Engineer: A tryptophan sits on a helix in the site this nanobody covers, on a bleomycin resistance protein from Terriglobales.

The target sequence, possibly a single domain, is MSLEACHPALGIFDVVLATSFYLQWLRFQLDWEHRPENGGPSIMEVSRDLAVLHLTEHYGADHRVHVFIGIDDLEELHQEISERPNHNMRPGIETAAWREEFMSVIDPFGNRLALIQQSS

The starting nanobody is QVQLQESGGGLVQAGGSLRLSCAASGTTLSDYLTGWYRQAPGKEREFVATILDTGNTLYADSVKGRFTISRDNAKNTVYLQMNSLKPEDTAVYYCAVVEDVATGSLYWGQGTQVTVSS

In silico complex, binder last:
Amino acid sequence: MSLEACHPALGIFDVVLATSFYLQWLRFQLDWEHRPENGGPSIMEVSRDLAVLHLTEHYGADHRVHVFIGIDDLEELHQEISERPNHNMRPGIETAAWREEFMSVIDPFGNRLALIQQSS
Amino acid sequence: QVQLQESGGGLVQAGGSLRLSCAASGTTLSDYLTGWYRQAPGKEREFVATILDTGNTLYADSVKGRFTISRDNAKNTVYLQMNSLKPEDTAVYYCAVVEDVATGSLYWGQGTQVTVSS
Repeated sequence: MSLEACHPALGIFDVVLATSFYLQWLRFQLDWEHRPENGGPSIMEVSRDLAVLHLTEHYGADHRVHVFIGIDDLEELHQEISERPNHNMRPGIETAAWREEFMSVIDPFGNRLALIQQSS
Repeated sequence: QVQLQESGGGLVQAGGSLRLSCAASGTTLSDYLTGWYRQAPGKEREFVATILDTGNTLYADSVKGRFTISRDNAKNTVYLQMNSLKPEDTAVYYCAVVEDVATGSLYWGQGTQVTVSS
């Protein structure tokens, strides 16, 4: 028996804003979505490469989540998103005091993705 | 300065069709995510459909199969084709564009009334 991949669940309030951040800006893809008839919370699975997230109305804004995502070429992602139109988000590459380069992005709901340069 | 102007609303019988238009100036709609929302009296504004800069589309379950969002880049215009209309589709329909992913700020149109009678 072995445990498989871990899929963090992030709270969202608006599908359009979530789509703009995750699908359009960060180029995640929509794997599937489930919207219960009237009253159940919606959930979307989005992924890019091996990174998989669940976006759901179920957990609400007061449960902001930090997700650490390893990336093999942080500079390439930084350049990719810097070339997309966006008036206010200008994330930079930072160096943690103890080691790695990383870039933090915060979605419109307060969830944080810390993209951490892997390897070497 | 971004300006969005909706048109095409009106009164229609149940089972009928309408096509809404959202013409934009001061922005290029193909660069950003554009969507339609609606607000019925006494209800919160709700998502209806969105089209990504890639052309991919997403719909609310309540309209899936009946509504189609599309974009004409040459006219800088987004459309919502609404078929098989029901009385519960009665609402003010708003066009919106998301230019700021960080704050989630939206530019809104003025809205167009759609009324579906039985």

How do they meet?

Analyst: All three CDRs and part of the framework lie against that helix and nearby loops, with CDR3 reaching the tryptophan, Trp25. Numbering is sequential along each chain, with no antibody scheme. Every structure and binding effect here is computed, not measured.

Engineer: What is the expected outcome of the binder mutations L58F and V98T?

Analyst: Probably much weaker binding. Leu58 in CDR2 rests on the target's Leu30, and Val98 in CDR3 on its Leu17 and Ser20. The variant has no reliable pose, so either the added bulk or the added polarity could be responsible.

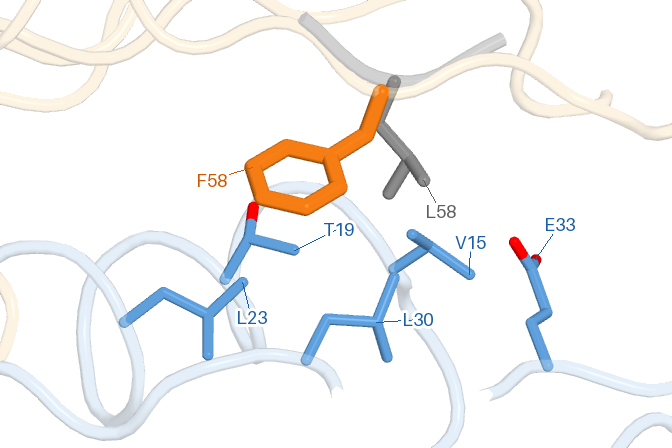
L58F near the target's Thr19, Leu23 and Leu30, with the old side chain gray, the new one orange and target residues blue. Throughout, dashed lines are the polar contacts of just the one model drawn; only those that persist from model to model count as bonds in the text.

Engineer: Does Y32T with G104I show enhanced affinity over the working design?

Analyst: No, predicted affinity falls sharply. Tyr32 in CDR1 lies against the target's Pro85, while Gly104 in CDR3 grazes its Leu17 and Pro108. Isoleucine may crowd that spot, but without a dependable pose I can't separate the mutations.

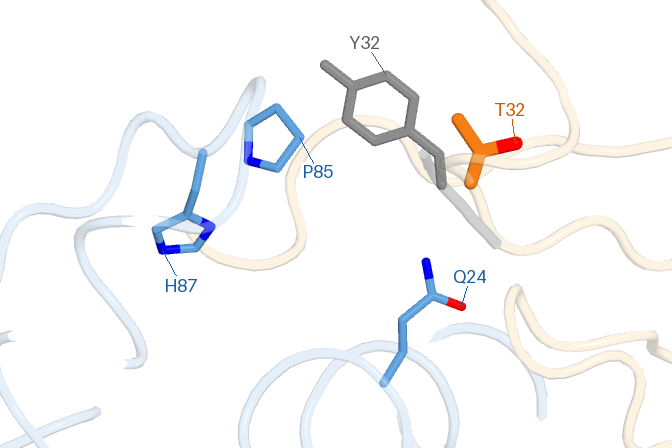
Y32T beside the target's Gln24, Pro85 and His87.

Engineer: Does L58I with D100S improve binding, or is it a liability?

Analyst: It's a predicted liability. Leu58 meets the target's Leu30, and Asp100 in CDR3 hydrogen-bonds to its Asn88. Different branching or a shorter reach could disturb these contacts, though the new arrangement is uncertain.

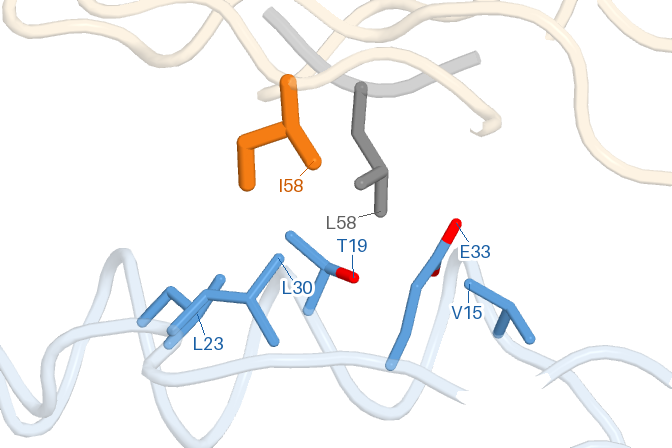
L58I near the target's Leu23, Leu30 and Glu33.

Engineer: Does G104R alone improve complementarity?

Analyst: No, modelled binding worsens greatly, and no convincing pose emerges. I infer that a long, charged side chain fits poorly beside the target's nonpolar Leu17 and Pro108.

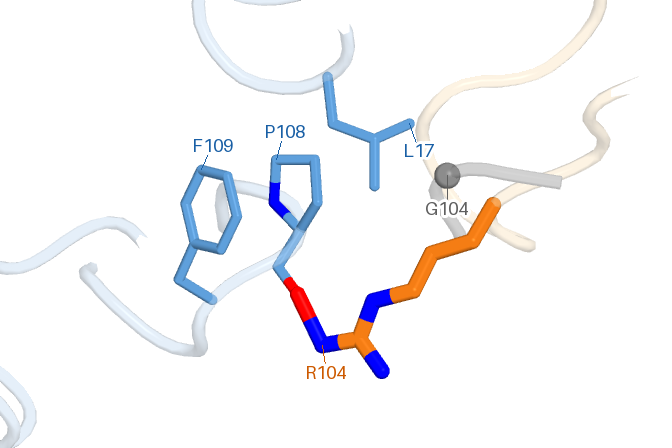
G104R beside the target's Leu17, Pro108 and Phe109.

Engineer: Is Y32F harmful or helpful to the complex?

Analyst: Neither; it's predicted to be roughly neutral and isn't kept. Phenylalanine lies on the target's Pro85 as tyrosine does, suggesting the hydroxyl adds little.

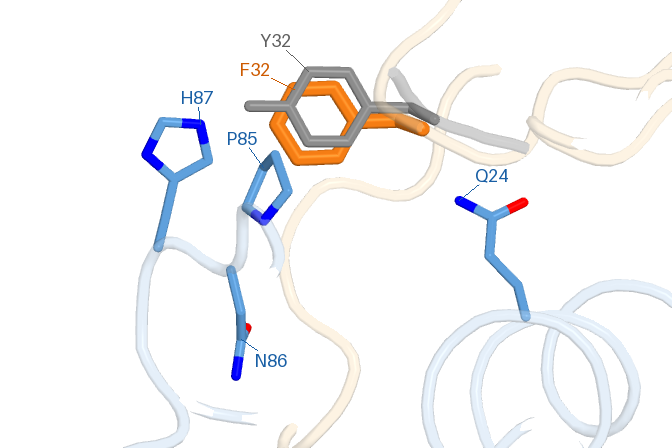
Y32F near the target's Pro85, Asn86 and His87.

Engineer: What should we expect from G104Q?

Analyst: Probably diminished binding, with no trustworthy pose. Glutamine is uncharged, so arginine's charge is unlikely to be the whole problem. Both may be too large or polar for the space beside the target's Leu17 and Pro108.

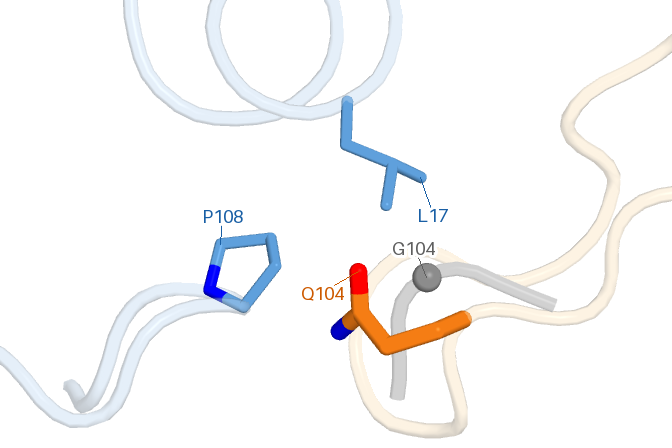
G104Q beside the target's Leu17 and Pro108.

Engineer: Does Y32K enhance affinity?

Analyst: Yes, predicted affinity rises, and this becomes the working design. Residue 32 moves from the target's Pro85 to its Asn86. The binder's Asp31 gains two hydrogen bonds to Asn86 and Asp100 reaches the target's His87, although Val98 loses the target's Leu17. Flexible lysine may let CDR1 settle closer to this polar loop; no salt bridge appears for it.

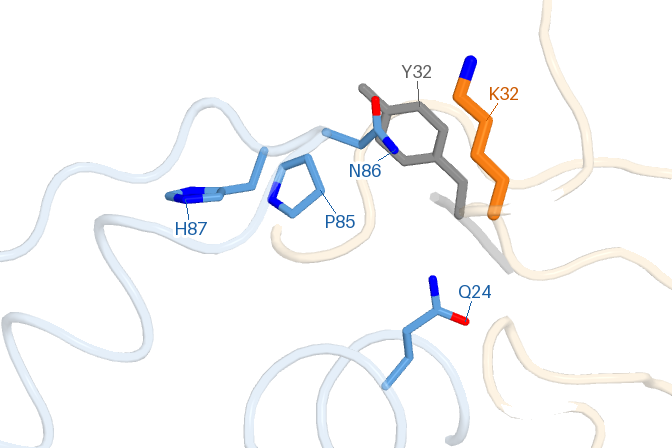
Y32K near the target's Pro85, Asn86 and His87.

Engineer: Is Y59F with V98A an improvement or a liability?

Analyst: A large liability, by prediction. Tyr59 in CDR2 only brushes the target's Glu33 and Arg35, while Val98 sits on its Ser20. Alanine might leave a gap against the helix, but the pose is unresolved and both mutations remain suspects.

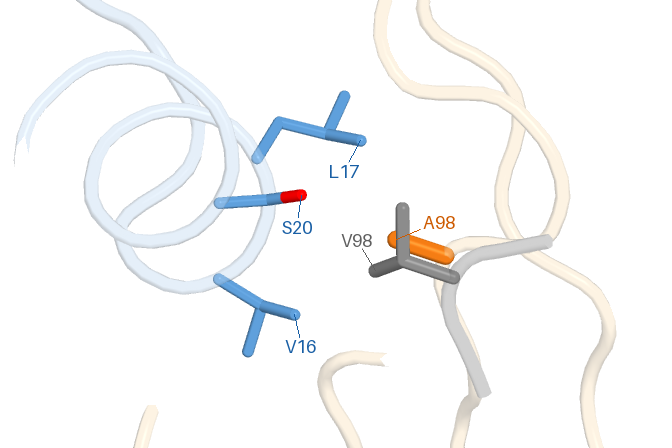
V98A near the target's Val16, Leu17 and Ser20.

Engineer: Do A102V and L106V together improve the fit?

Analyst: No, computed binding is far worse. In CDR3, Ala102 nestles against the target's Trp25 and Met89, and Leu106 covers its Leu17. Valine could be too bulky at the first and too short at the second, though there is no reliable pose to check.

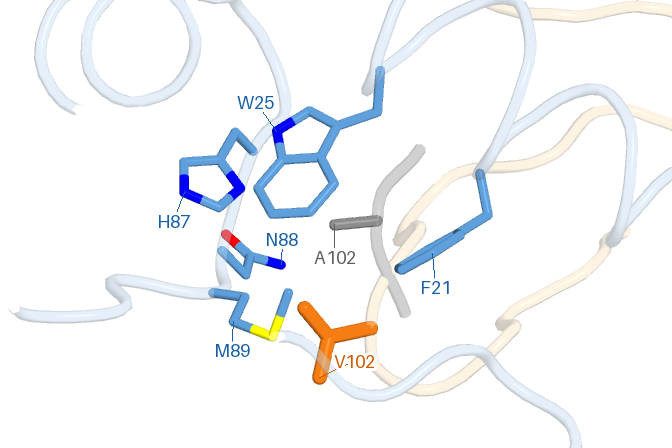
A102V near the target's Trp25, Asn88 and Met89.

Engineer: Does L58D help or harm the complex?

Analyst: It's predicted to do serious harm. In the working design, Leu58 touches the target's Leu30 and Glu33. The variant's pose is uncertain, but aspartate would remove a hydrophobic contact and bring like charges together. Phenylalanine and isoleucine also fare poorly here, though only in paired mutations.

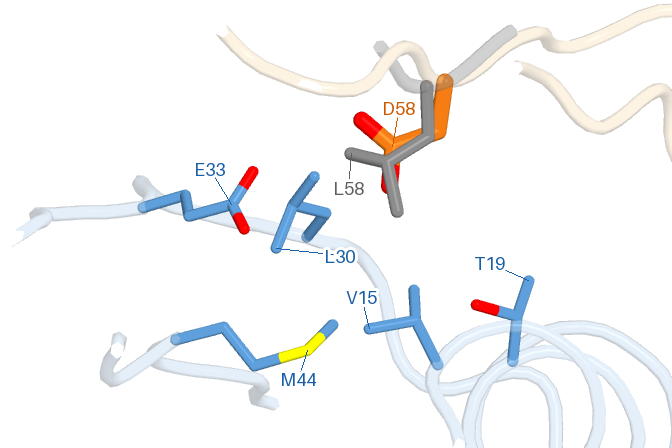
L58D near the target's Leu30, Glu33 and Met44.

Engineer: What is the likely outcome of V101Y?

Analyst: Probably greatly diminished binding. Val101 in CDR3 contacts the target's Gln24, Trp25 and Asn86, with backbone-mediated hydrogen bonds to Ser20 and Asn86. Tyrosine keeps Trp25 and hydrogen-bonds to Gln24, but gives up the Ser20 and Asn86 contacts. Val98 regains the target's Leu17, while Asp31 loses its backbone bond to Asn86. The rigid ring may be too large to seat well.

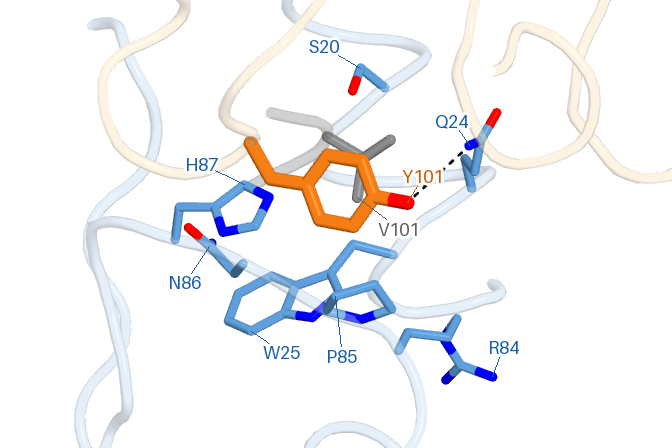
V101Y near the target's Ser20, Gln24, Trp25 and Asn86.

Engineer: Does L33F with Y59R bind more tightly than the working design?

Analyst: No, it's expected to bind far more weakly. Leu33 in CDR1 lies on the target's Val16, Thr19 and Ser20, whereas phenylalanine meets Ser20, Gln24 and Trp25. Arg59 merely skims the target's Leu30. The binder shifts, gaining some hydrophobic contacts but losing hydrogen bonds from Tyr37 to the target's Asp14 and from Asp31 to its Asn86. The ring may force that shift, though arginine could contribute.

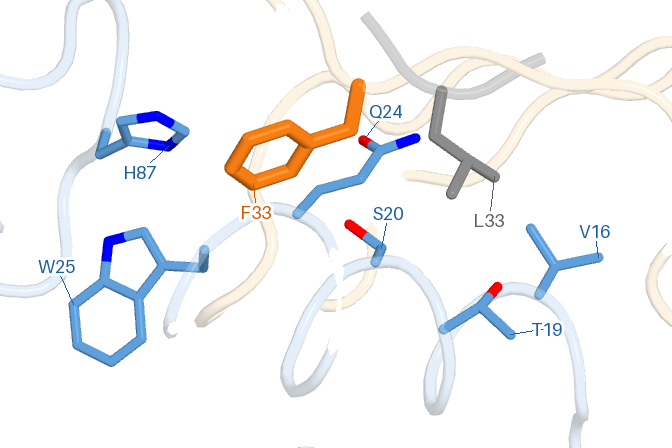
L33F near the target's Ser20, Gln24 and Trp25.

Engineer: Is L33A with G104A a gain or a liability?

Analyst: It improves predicted binding, and both mutations join the working design. Ala33 keeps only Ser20 of leucine's three contacts and makes a backbone hydrogen bond to the target's Gln24. Ala104 rests on the target's Pro108, which glycine hardly reaches. Val98 gains the target's Val16 and Leu17, although Asp31 and Val101 lose some contacts, including hydrogen bonds. Small side chains may allow a snugger fit, but neither mutation earns the credit alone.

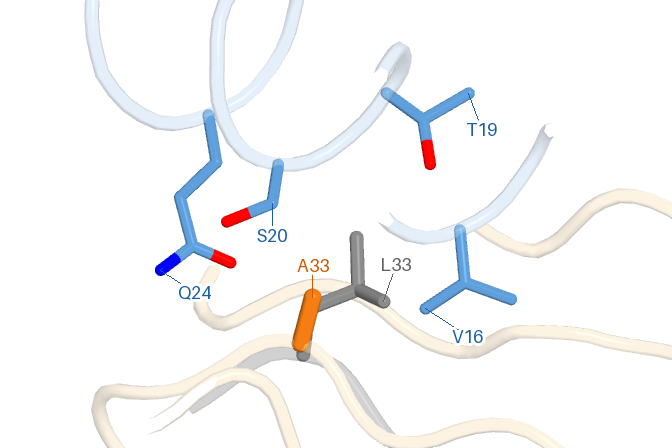
L33A near the target's Val16, Thr19, Ser20 and Gln24.

Engineer: Does T50V with V101L improve complementarity?

Analyst: Yes, modelled binding improves, and both are carried forward. Thr50 in CDR2 scarcely touches the target's Val16 and Thr19, while valine packs against Val16. Val101 now contacts the target's Trp25 and His87; leucine spans Ser20, Phe21, Trp25 and Met89. Both mutations plausibly bury more nonpolar surface, and leucine may adapt to a space that tyrosine cannot.

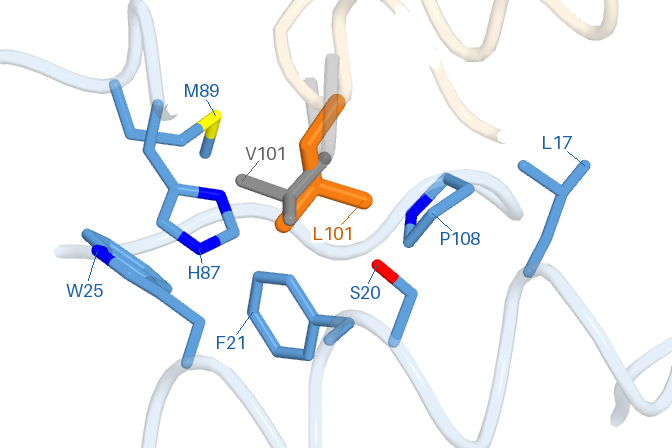
V101L near the target's Ser20, Phe21, Trp25 and Met89.

Engineer: Is K32Y with V50T harmful or helpful?

Analyst: Harmful, the predictions say. Both restore starting residues. Tyr32 trades the target's Asn86 for Pro85 and His87, and Thr50 loosens the contact with its Val16. Leu101 leaves the target's Ser20 and Trp25 for His87 and Pro108, and Val98 also swaps Ser20 for His87. This agrees with the earlier preference for lysine, without isolating valine's share.

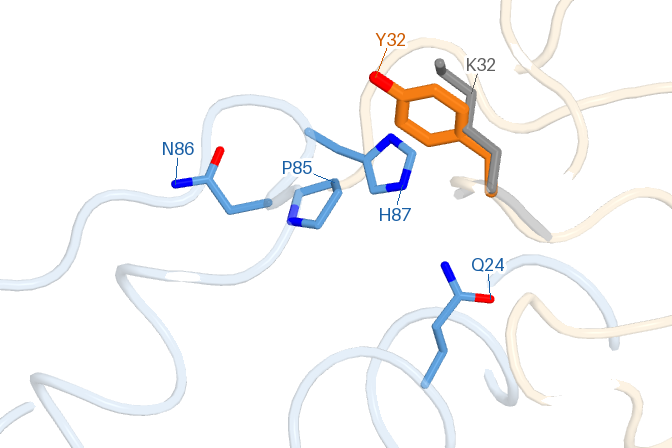
K32Y near the target's Pro85, Asn86 and His87.

Engineer: What is the expected outcome of D53E with E99Y?

Analyst: Probably diminished binding. In CDR2, Glu53 keeps aspartate's contacts with the target's Gln24 and its salt bridge to Arg27. In CDR3, Tyr99 stays peripheral like glutamate, just brushing the target's Asn86 and Asn88. Those contacts don't explain the decline, though Leu101 slipping from the target's Trp25 to His87 may matter.

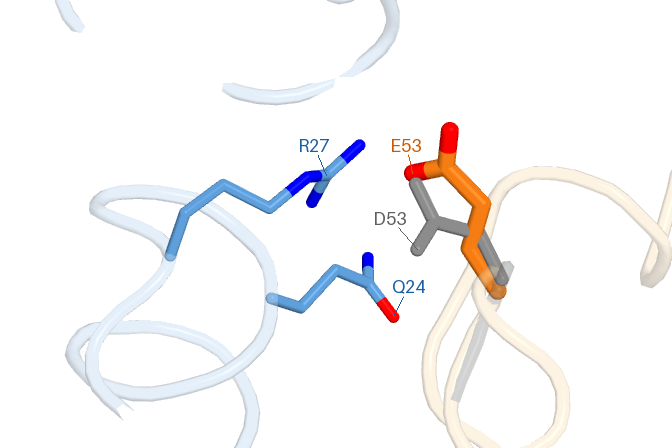
D53E beside the target's Gln24 and Arg27.

Engineer: Which design is best overall?

Analyst: The one carrying Y32K, L33A, T50V, V101L and G104A. It is predicted to bind far better than the start, with a confidently modelled interface.

Its sequence is QVQLQESGGGLVQAGGSLRLSCAASGTTLSDKATGWYRQAPGKEREFVAVILDTGNTLYADSVKGRFTISRDNAKNTVYLQMNSLKPEDTAVYYCAVVEDLATASLYWGQGTQVTVSS

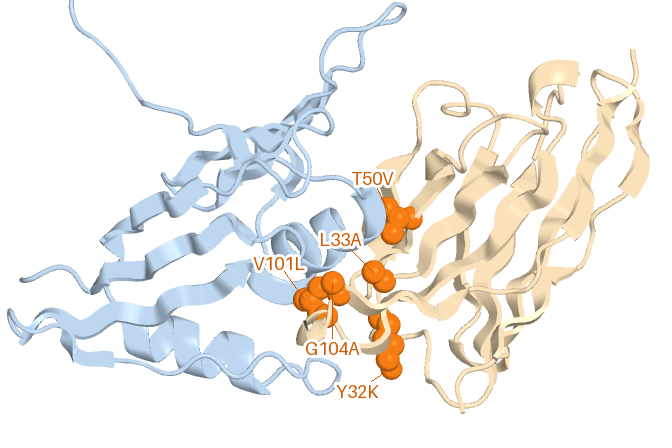
The whole final complex, with the target pale blue, the binder pale orange and side chains that differ from the start as orange spheres.

Engineer: What does this target want from a binder?

Analyst: The predictions favor moderately sized aliphatic side chains over the helix. Val50, Val98 and Leu106, with the framework's Tyr37 and Phe47, cover the target's Val15, Val16 and Leu17. Leu101 fits against its Phe21, Trp25 and Met89. Alanine appears to suit binder positions 33, 102 and 104, though that evidence comes from paired mutations.

Around this core they favor lysine at 32, beside the target's Asn86. The best design also has polar links from binder to target: Asp31 to Asn86, Tyr37 to Asp14, Asp53 to Gln24 and Arg27, Lys64 to Glu33, and Asp100 to Asn88.

They disfavor long polar side chains at 104, tyrosine at 101 and aspartate at 58. More tentatively, avoid phenylalanine at 33 and smaller or more polar replacements for Val98.